# A nanobody against a Blastopirellula DUF2007 protein

The target was the DUF2007 domain-containing protein from Blastopirellula.

Target sequence: MTDINWTEVLTAYDESQAEVIKIALAEEGIPCTIENAHQGGFTGVFQARVLVPEDYAAAAKKLLDAHQQK

Starting nanobody, numbered sequentially along the chain: QVQLVESGGGLVQAGGTLKLSCAASGSISSLNNMAWYRQAPGKQRELVASIYRRGLTVYADSVKGRFTISKDNAENTLYLRMNSLKPEDTAVYYCKAMLFAYGRLYNYWGQGTQVTVSS

Backbone model:
Amino acid sequence: MTDINWTEVLTAYDESQAEVIKIALAEEGIPCTIENAHQGGFTGVFQARVLVPEDYAAAAKKLLDAHQQK
Amino acid sequence: QVQLVESGGGLVQAGGTLKLSCAASGSISSLNNMAWYRQAPGKQRELVASIYRRGLTVYADSVKGRFTISKDNAENTLYLRMNSLKPEDTAVYYCKAMLFAYGRLYNYWGQGTQVTVSS
Repeated sequence: MTDINWTEVLTAYDESQAEVIKIALAEEGIPCTIENAHQGGFTGVFQARVLVPEDYAAAAKKLLDAHQQK
Repeated sequence: QVQLVESGGGLVQAGGTLKLSCAASGSISSLNNMAWYRQAPGKQRELVASIYRRGLTVYADSVKGRFTISKDNAENTLYLRMNSLKPEDTAVYYCKAMLFAYGRLYNYWGQGTQVTVSS
């Protein structure tokens, strides 16, 4: 039995960045969901939490580090 | 459902090299990732290396620079090349495949292959 423990690997500051990250993770086969945190958060600031299963966190962080260097 | 069969284990002297194979019964190109785990007697099973759909790899610190994970999608086979083997690498090595579909994680495990490294 495998329960999925989702963990945040990045907070995106706009929807465009979040979508690019989601696409990059999906292409590698890393499951990903986006959690918007604008409810109860900063008024006028849009934030999107990029969540992956805990088992994928190291791979996700490695991919995101490489993506930023391009 | 994916069936996984490991091979290539054996007895080797410290400093030696082994190459493990894991044959899959179906296409591996659609899997989210594949990995090698190992379990020494009396210890918890630990990740050794993983490889993702487009070739991203992750290694445990204890094997970085010595082990190489790779896969061949045409042959539906996962590999682990182990160089500079140490007695501490002695364990049963397991092949694992993971598929995320319909909101669920599906884990597939092989039966394992023994690697013994003598000093």

All structures here were computed, so every effect on binding is a prediction rather than a measurement.

## The CDR3 patch and the target helix at A59

The first mutant carried F100V in the nanobody's CDR3, and predicted binding was essentially unchanged. The phenylalanine had lain against target I4, W6 and P31, whereas the smaller valine reached only P31. A compact hydrophobic group apparently sufficed here, but it offered no advantage, and the starting design remained the incumbent.

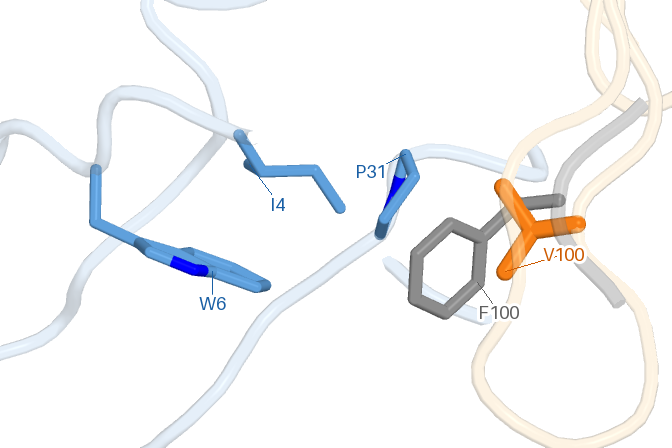
F100V beside target I4, W6 and P31, with the old side chain in gray, the new one in orange and target residues in blue. Each close-up shows one of several predicted models, with close polar atoms joined by dashes; the text counts only contacts that most of the models share.

V58I+Y106S, in CDR2 and CDR3 respectively, was predicted to improve binding and became the incumbent. Isoleucine kept the valine's contact with target A59 and extended to K62 on the same helix, plausibly because its extra carbon filled more space against the helix. Neither tyrosine nor serine at binder position 106 engaged the target consistently, although this mutant alone could not apportion the gain.

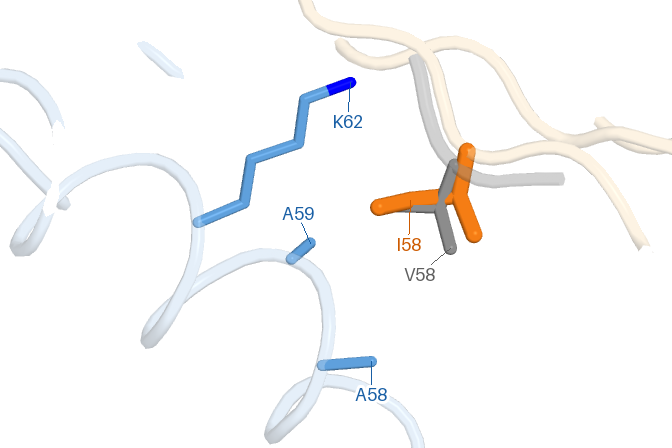
V58I next to target A58, A59 and K62.

## Target Y56 and the CDR3 rim

N33M, in CDR1, was strongly disfavored by the calculation. The asparagine had formed a hydrogen bond with target Y56, and with methionine there the nanobody could not be placed reliably. Methionine is longer and lacks the amide, so a lost polar partner, crowding or both could have been responsible.

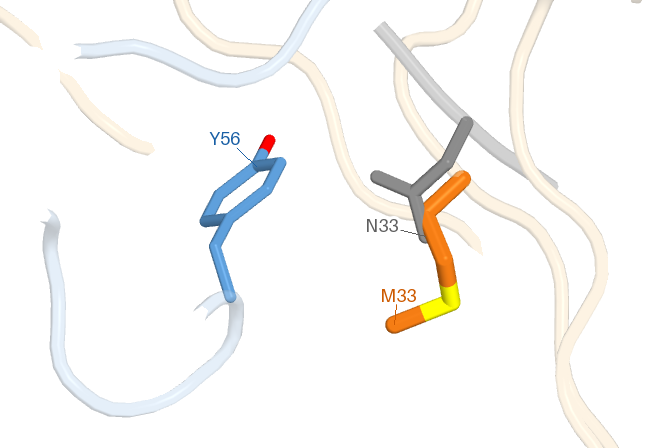
N33M with target Y56.

The CDR3 pair R104Y+S106D underperformed in silico. Binder R104 had only grazed target I4, the tyrosine found no lasting partner, and position 106 stayed out of steady contact, so the contacts explained little. Both replacements made the nanobody's charge more negative, which may have been unwelcome near this acidic target.

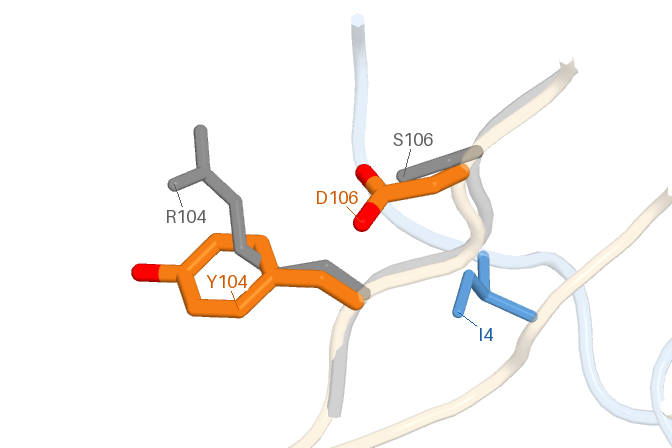
R104Y+S106D shown with target I4.

With F100Q+R104Y, also in CDR3, predicted binding was reduced. Glutamine just brushed target P31 where phenylalanine had covered I4, W6 and P31, and binder Y104 again made no stable contact. Nearby, binder N32 and L105 left target Y56 and binder M98 left target D55, while new contacts included binder L105 against target W6. A polar amide probably suited the hydrophobic patch poorly, but its effect could not be separated from that of R104Y.

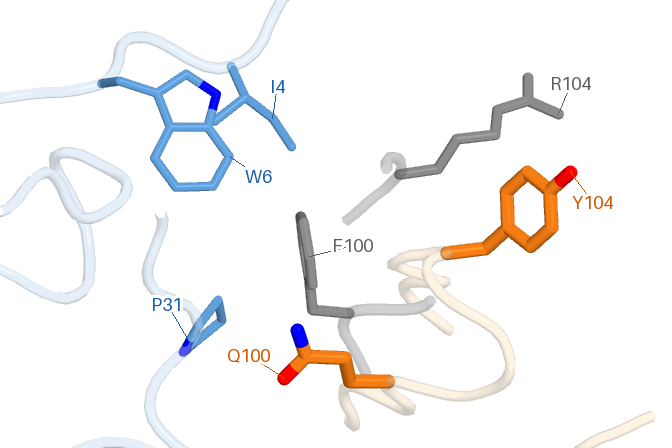
F100Q+R104Y with target I4, W6 and P31.

I58S+F100K was predicted to impair binding severely. In the incumbent, I58 in CDR2 rested on target A59 and K62, and F100 in CDR3 on the patch around W6. The mutant gave no dependable bound arrangement. A small hydroxyl and a charged amine had replaced hydrophobic groups at separate parts of the interface, and either or both could have caused the loss.

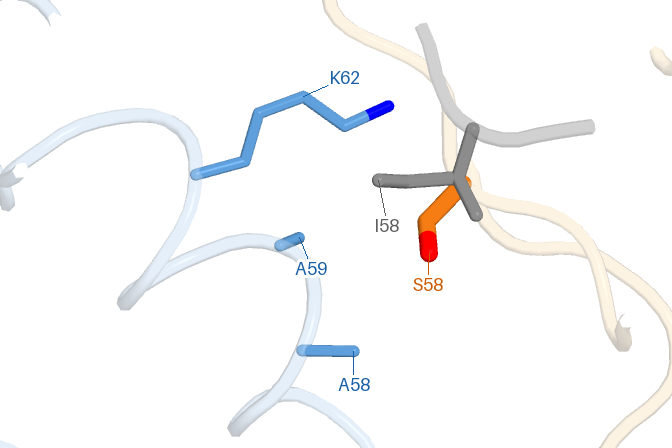
I58S beside target A58, A59 and K62.

## CDR1 and CDR2 along the target helices and the G29 loop

The CDR1 replacement N32L was predicted to diminish binding. Asparagine had hydrogen-bonded to the backbone of target G29 and sat against G29 and Y56. Leucine, whose side chain cannot make that bond, held no steady contact at all. Binder N33 picked up a bond to the G29 backbone, but binder G55 and L56 lost their backbone hydrogen bonds to target E28. This suggested that N32 helped to seat CDR2 as well as its own loop.

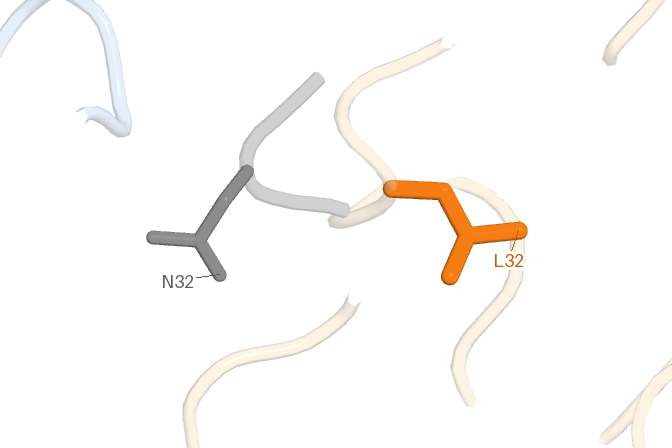
N32L, with the old binder superposed on the new pose and no target residue near enough to be drawn.

R54H+F100I, spanning CDR2 and CDR3, underperformed badly in silico. Binder R54 had lain along target E27 and E28, forming a salt bridge with E27, and F100 had covered the hydrophobic patch. No trustworthy complex emerged for the mutant. Since valine had been tolerated at position 100, the shorter, mostly neutral histidine was the likelier cause, though the pair did not establish that.

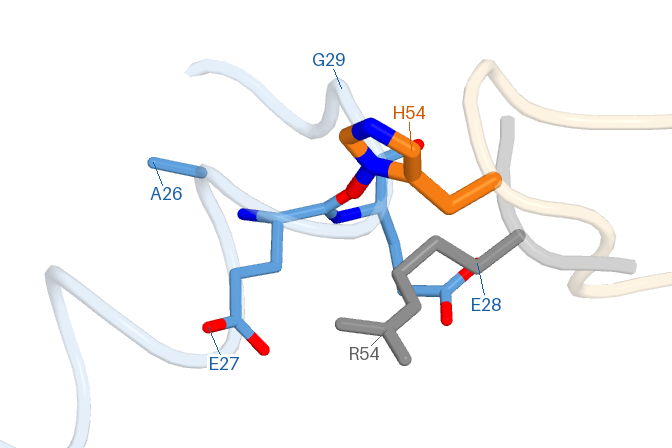
R54H near target A26, E27, E28 and G29.

R54Y on its own sharply reduced predicted binding. It removed the CDR2 salt bridge to target E27, and the nanobody's position on the target again became uncertain. Tyrosine offers bulk and a hydroxyl but no positive charge, so the neighboring glutamates appeared to call for a long, flexible, basic side chain.

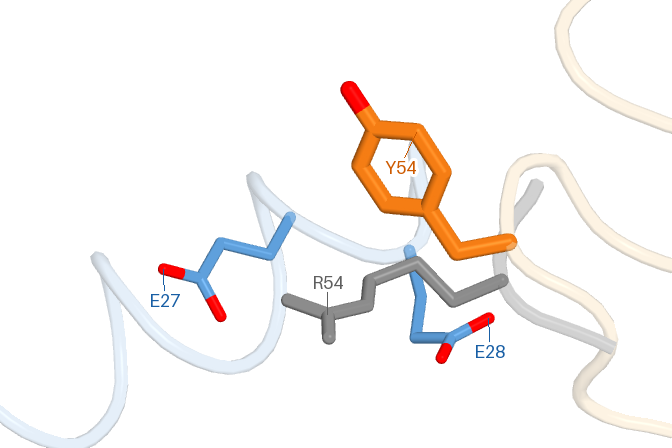
R54Y with target E27 and E28.

The calculation disfavored I58V, which restored the original CDR2 valine while keeping S106. Valine still touched target A59 but no longer reached K62, and gains elsewhere, such as binder L56 against target L63, did not compensate. This reversion isolated position 58 and supported the idea that isoleucine had contributed to the earlier improvement.

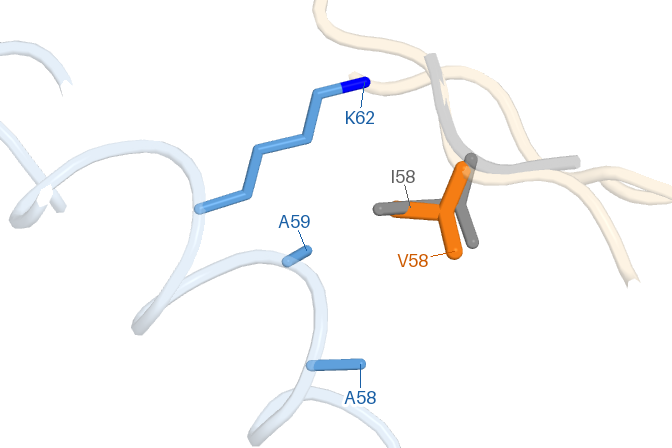
I58V beside target A58, A59 and K62.

In CDR1, N33I was predicted to impair binding greatly. Isoleucine could not supply the asparagine's hydrogen bond to target Y56, and the model settled on no convincing placement. Both flexible methionine and branched isoleucine had now fared poorly here, which pointed to a need for the small polar amide.

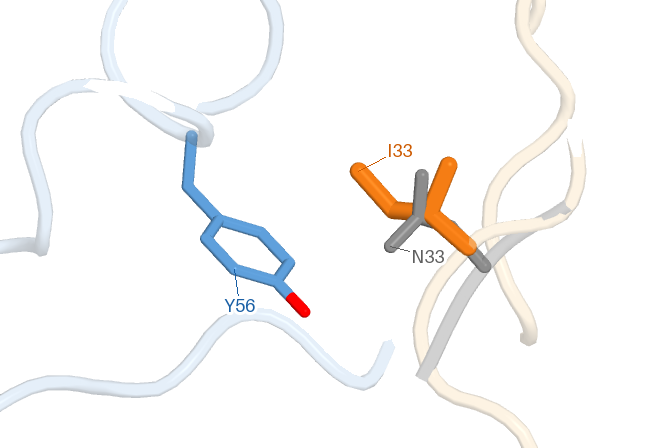
N33I with target Y56, the mutant superposed on the earlier design's pose.

N33I+G103F was also heavily disfavored by the calculation. In the incumbent, N33 bonded to target Y56 while G103, in CDR3, only skimmed target I4. The mutant's binding geometry was too uncertain to show what the phenylalanine did. Because N33I alone had been enough for a large loss, little could be inferred about position 103.

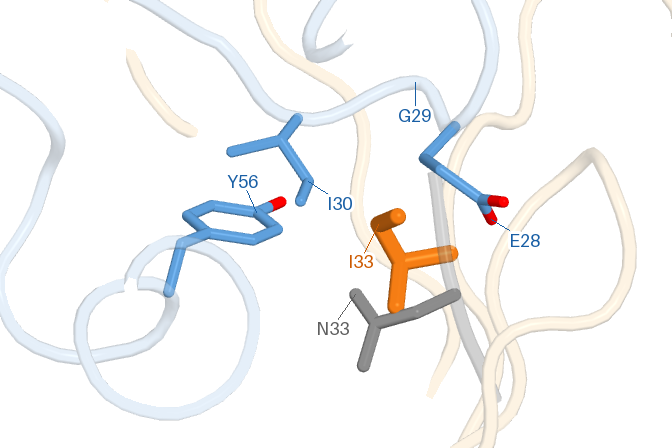
N33I among target E28, G29, I30 and Y56.

## The arginines of CDR3 and CDR2

Predicted binding fell with R104F in CDR3. The arginine's glancing contact with target I4 gave way to a phenyl ring resting on target M1. Chain termini are often mobile, so packing there may have been worth less than the positive charge that was given up.

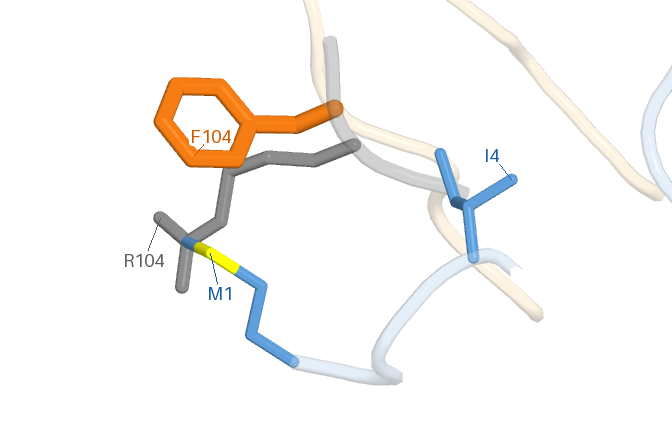
R104F with target M1 and I4.

R53K, in CDR2, underperformed the incumbent in silico. Lysine kept the charge, the main-chain hydrogen bond with target E28 and the packing against E28 and G29. The contacts therefore did not explain the difference, although arginine's broad, flat guanidinium group may have fitted this end of the helix better than an amine.

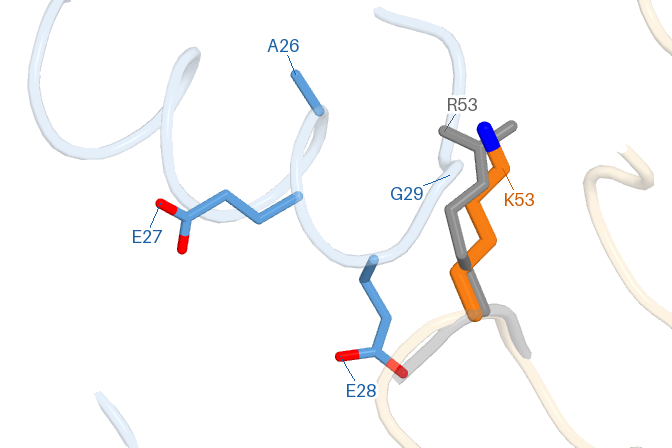
R53K beside target A26, E27, E28 and G29.

Tested alone, R104Y was predicted to diminish binding. Like phenylalanine, the tyrosine traded a light touch on target I4 for contact with M1. Every mutant with an aromatic residue at this CDR3 position had lost ground, whether or not the ring reached M1, consistent with a longer-range electrostatic role for arginine. It also meant that the earlier paired losses could not be pinned on S106D or F100Q.

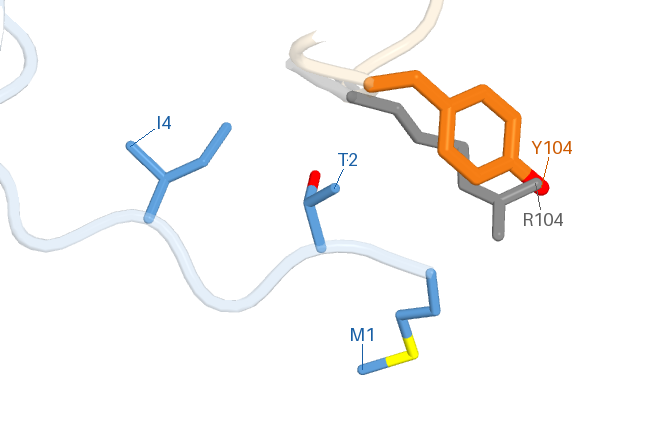
R104Y with target M1, T2 and I4.

## The surface around target P53, D55 and Y56

M98R, in CDR3, was predicted to boost binding substantially and became the incumbent. Methionine had rested against target D55 and Y56 without answering the aspartate's charge. Arginine formed a salt bridge with D55 while still lying against Y56, and that added charge pairing was the likely source of the gain. Binder N32 lost its contact with target Y56. Binder R53 gained a hydrogen bond to the backbone of target A26, but that bond had also appeared in disfavored mutants and was unlikely to be decisive.

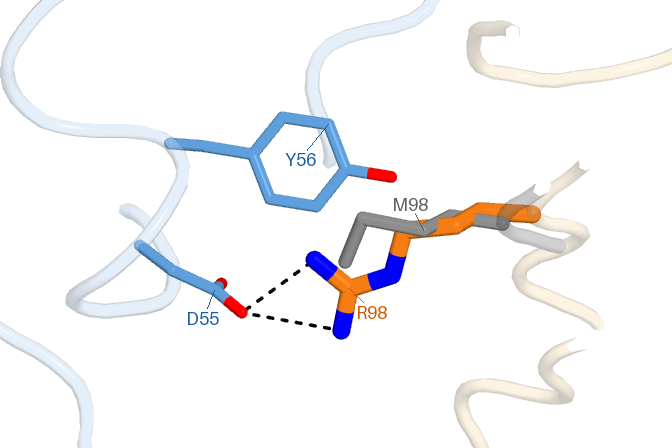
M98R next to target D55 and Y56.

Against this incumbent, N32S+L105W greatly reduced predicted binding. In CDR1, the shorter serine lost the hydrogen bond to the target G29 backbone and made only faint contacts. In CDR3, tryptophan kept the leucine's contacts with target I4 and P53 but exchanged Y56 for P31. Binder G55 and L56 also lost their backbone bonds to target E28, as they had with N32L. That parallel cast suspicion on N32S, though the bulky tryptophan may have contributed too.

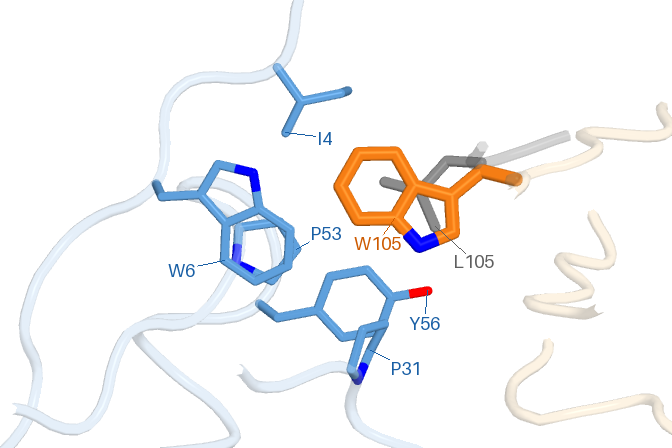
L105W among target I4, W6, P31, P53 and Y56.

## The interface as a whole

The best design carried V58I+M98R+Y106S. It far outperformed the starting nanobody in silico, although its interface was modeled with only moderate confidence.

Final sequence: QVQLVESGGGLVQAGGTLKLSCAASGSISSLNNMAWYRQAPGKQRELVASIYRRGLTIYADSVKGRFTISKDNAENTLYLRMNSLKPEDTAVYYCKARLFAYGRLSNYWGQGTQVTVSS

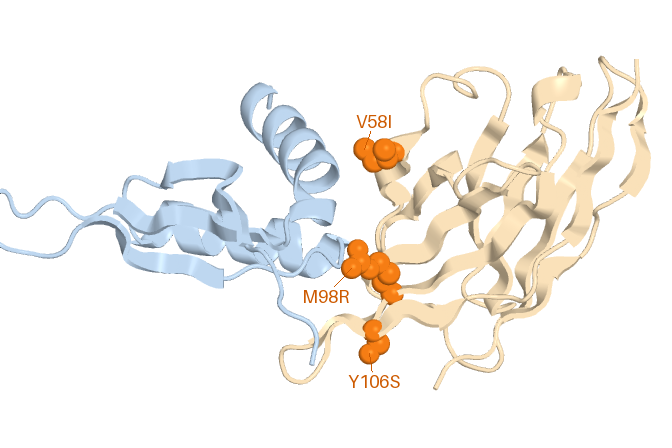
The whole final complex, with the target in pale blue, the binder in pale orange and side chains that differ from the start as orange spheres.

The predictions favored a binder that met this target's acidic residues with arginines: R98 paired with target D55 while lying against Y56, and R54 paired with target E27. Arginine was also preferred to lysine at binder position 53 and to aromatic rings at 104, for reasons the contacts left unclear. In CDR1 the preference was for small amides, with N32 bonding to the target G29 backbone and N33 to target Y56. The CDR2 main chain added hydrogen bonds to target E28 and K62, supported by packing from binder Y52 and L56, which were never varied.

Around these polar contacts, the calculations favored hydrophobic side chains of suitable reach. Isoleucine at binder position 58 spanned target A59 and K62 where valine fell short. Position 100 accepted phenylalanine or valine against target P31, and leucine at 105 lay across target I4, P53 and Y56.

The replacements to avoid, on these predictions, were hydrophobic residues in place of the CDR1 asparagines, aromatic residues in place of R54 or R104, lysine at 53 and a shorter side chain at 58. Polar or charged residues at 100 and tryptophan at 105 were suspect as well, but appeared only in disfavored pairs.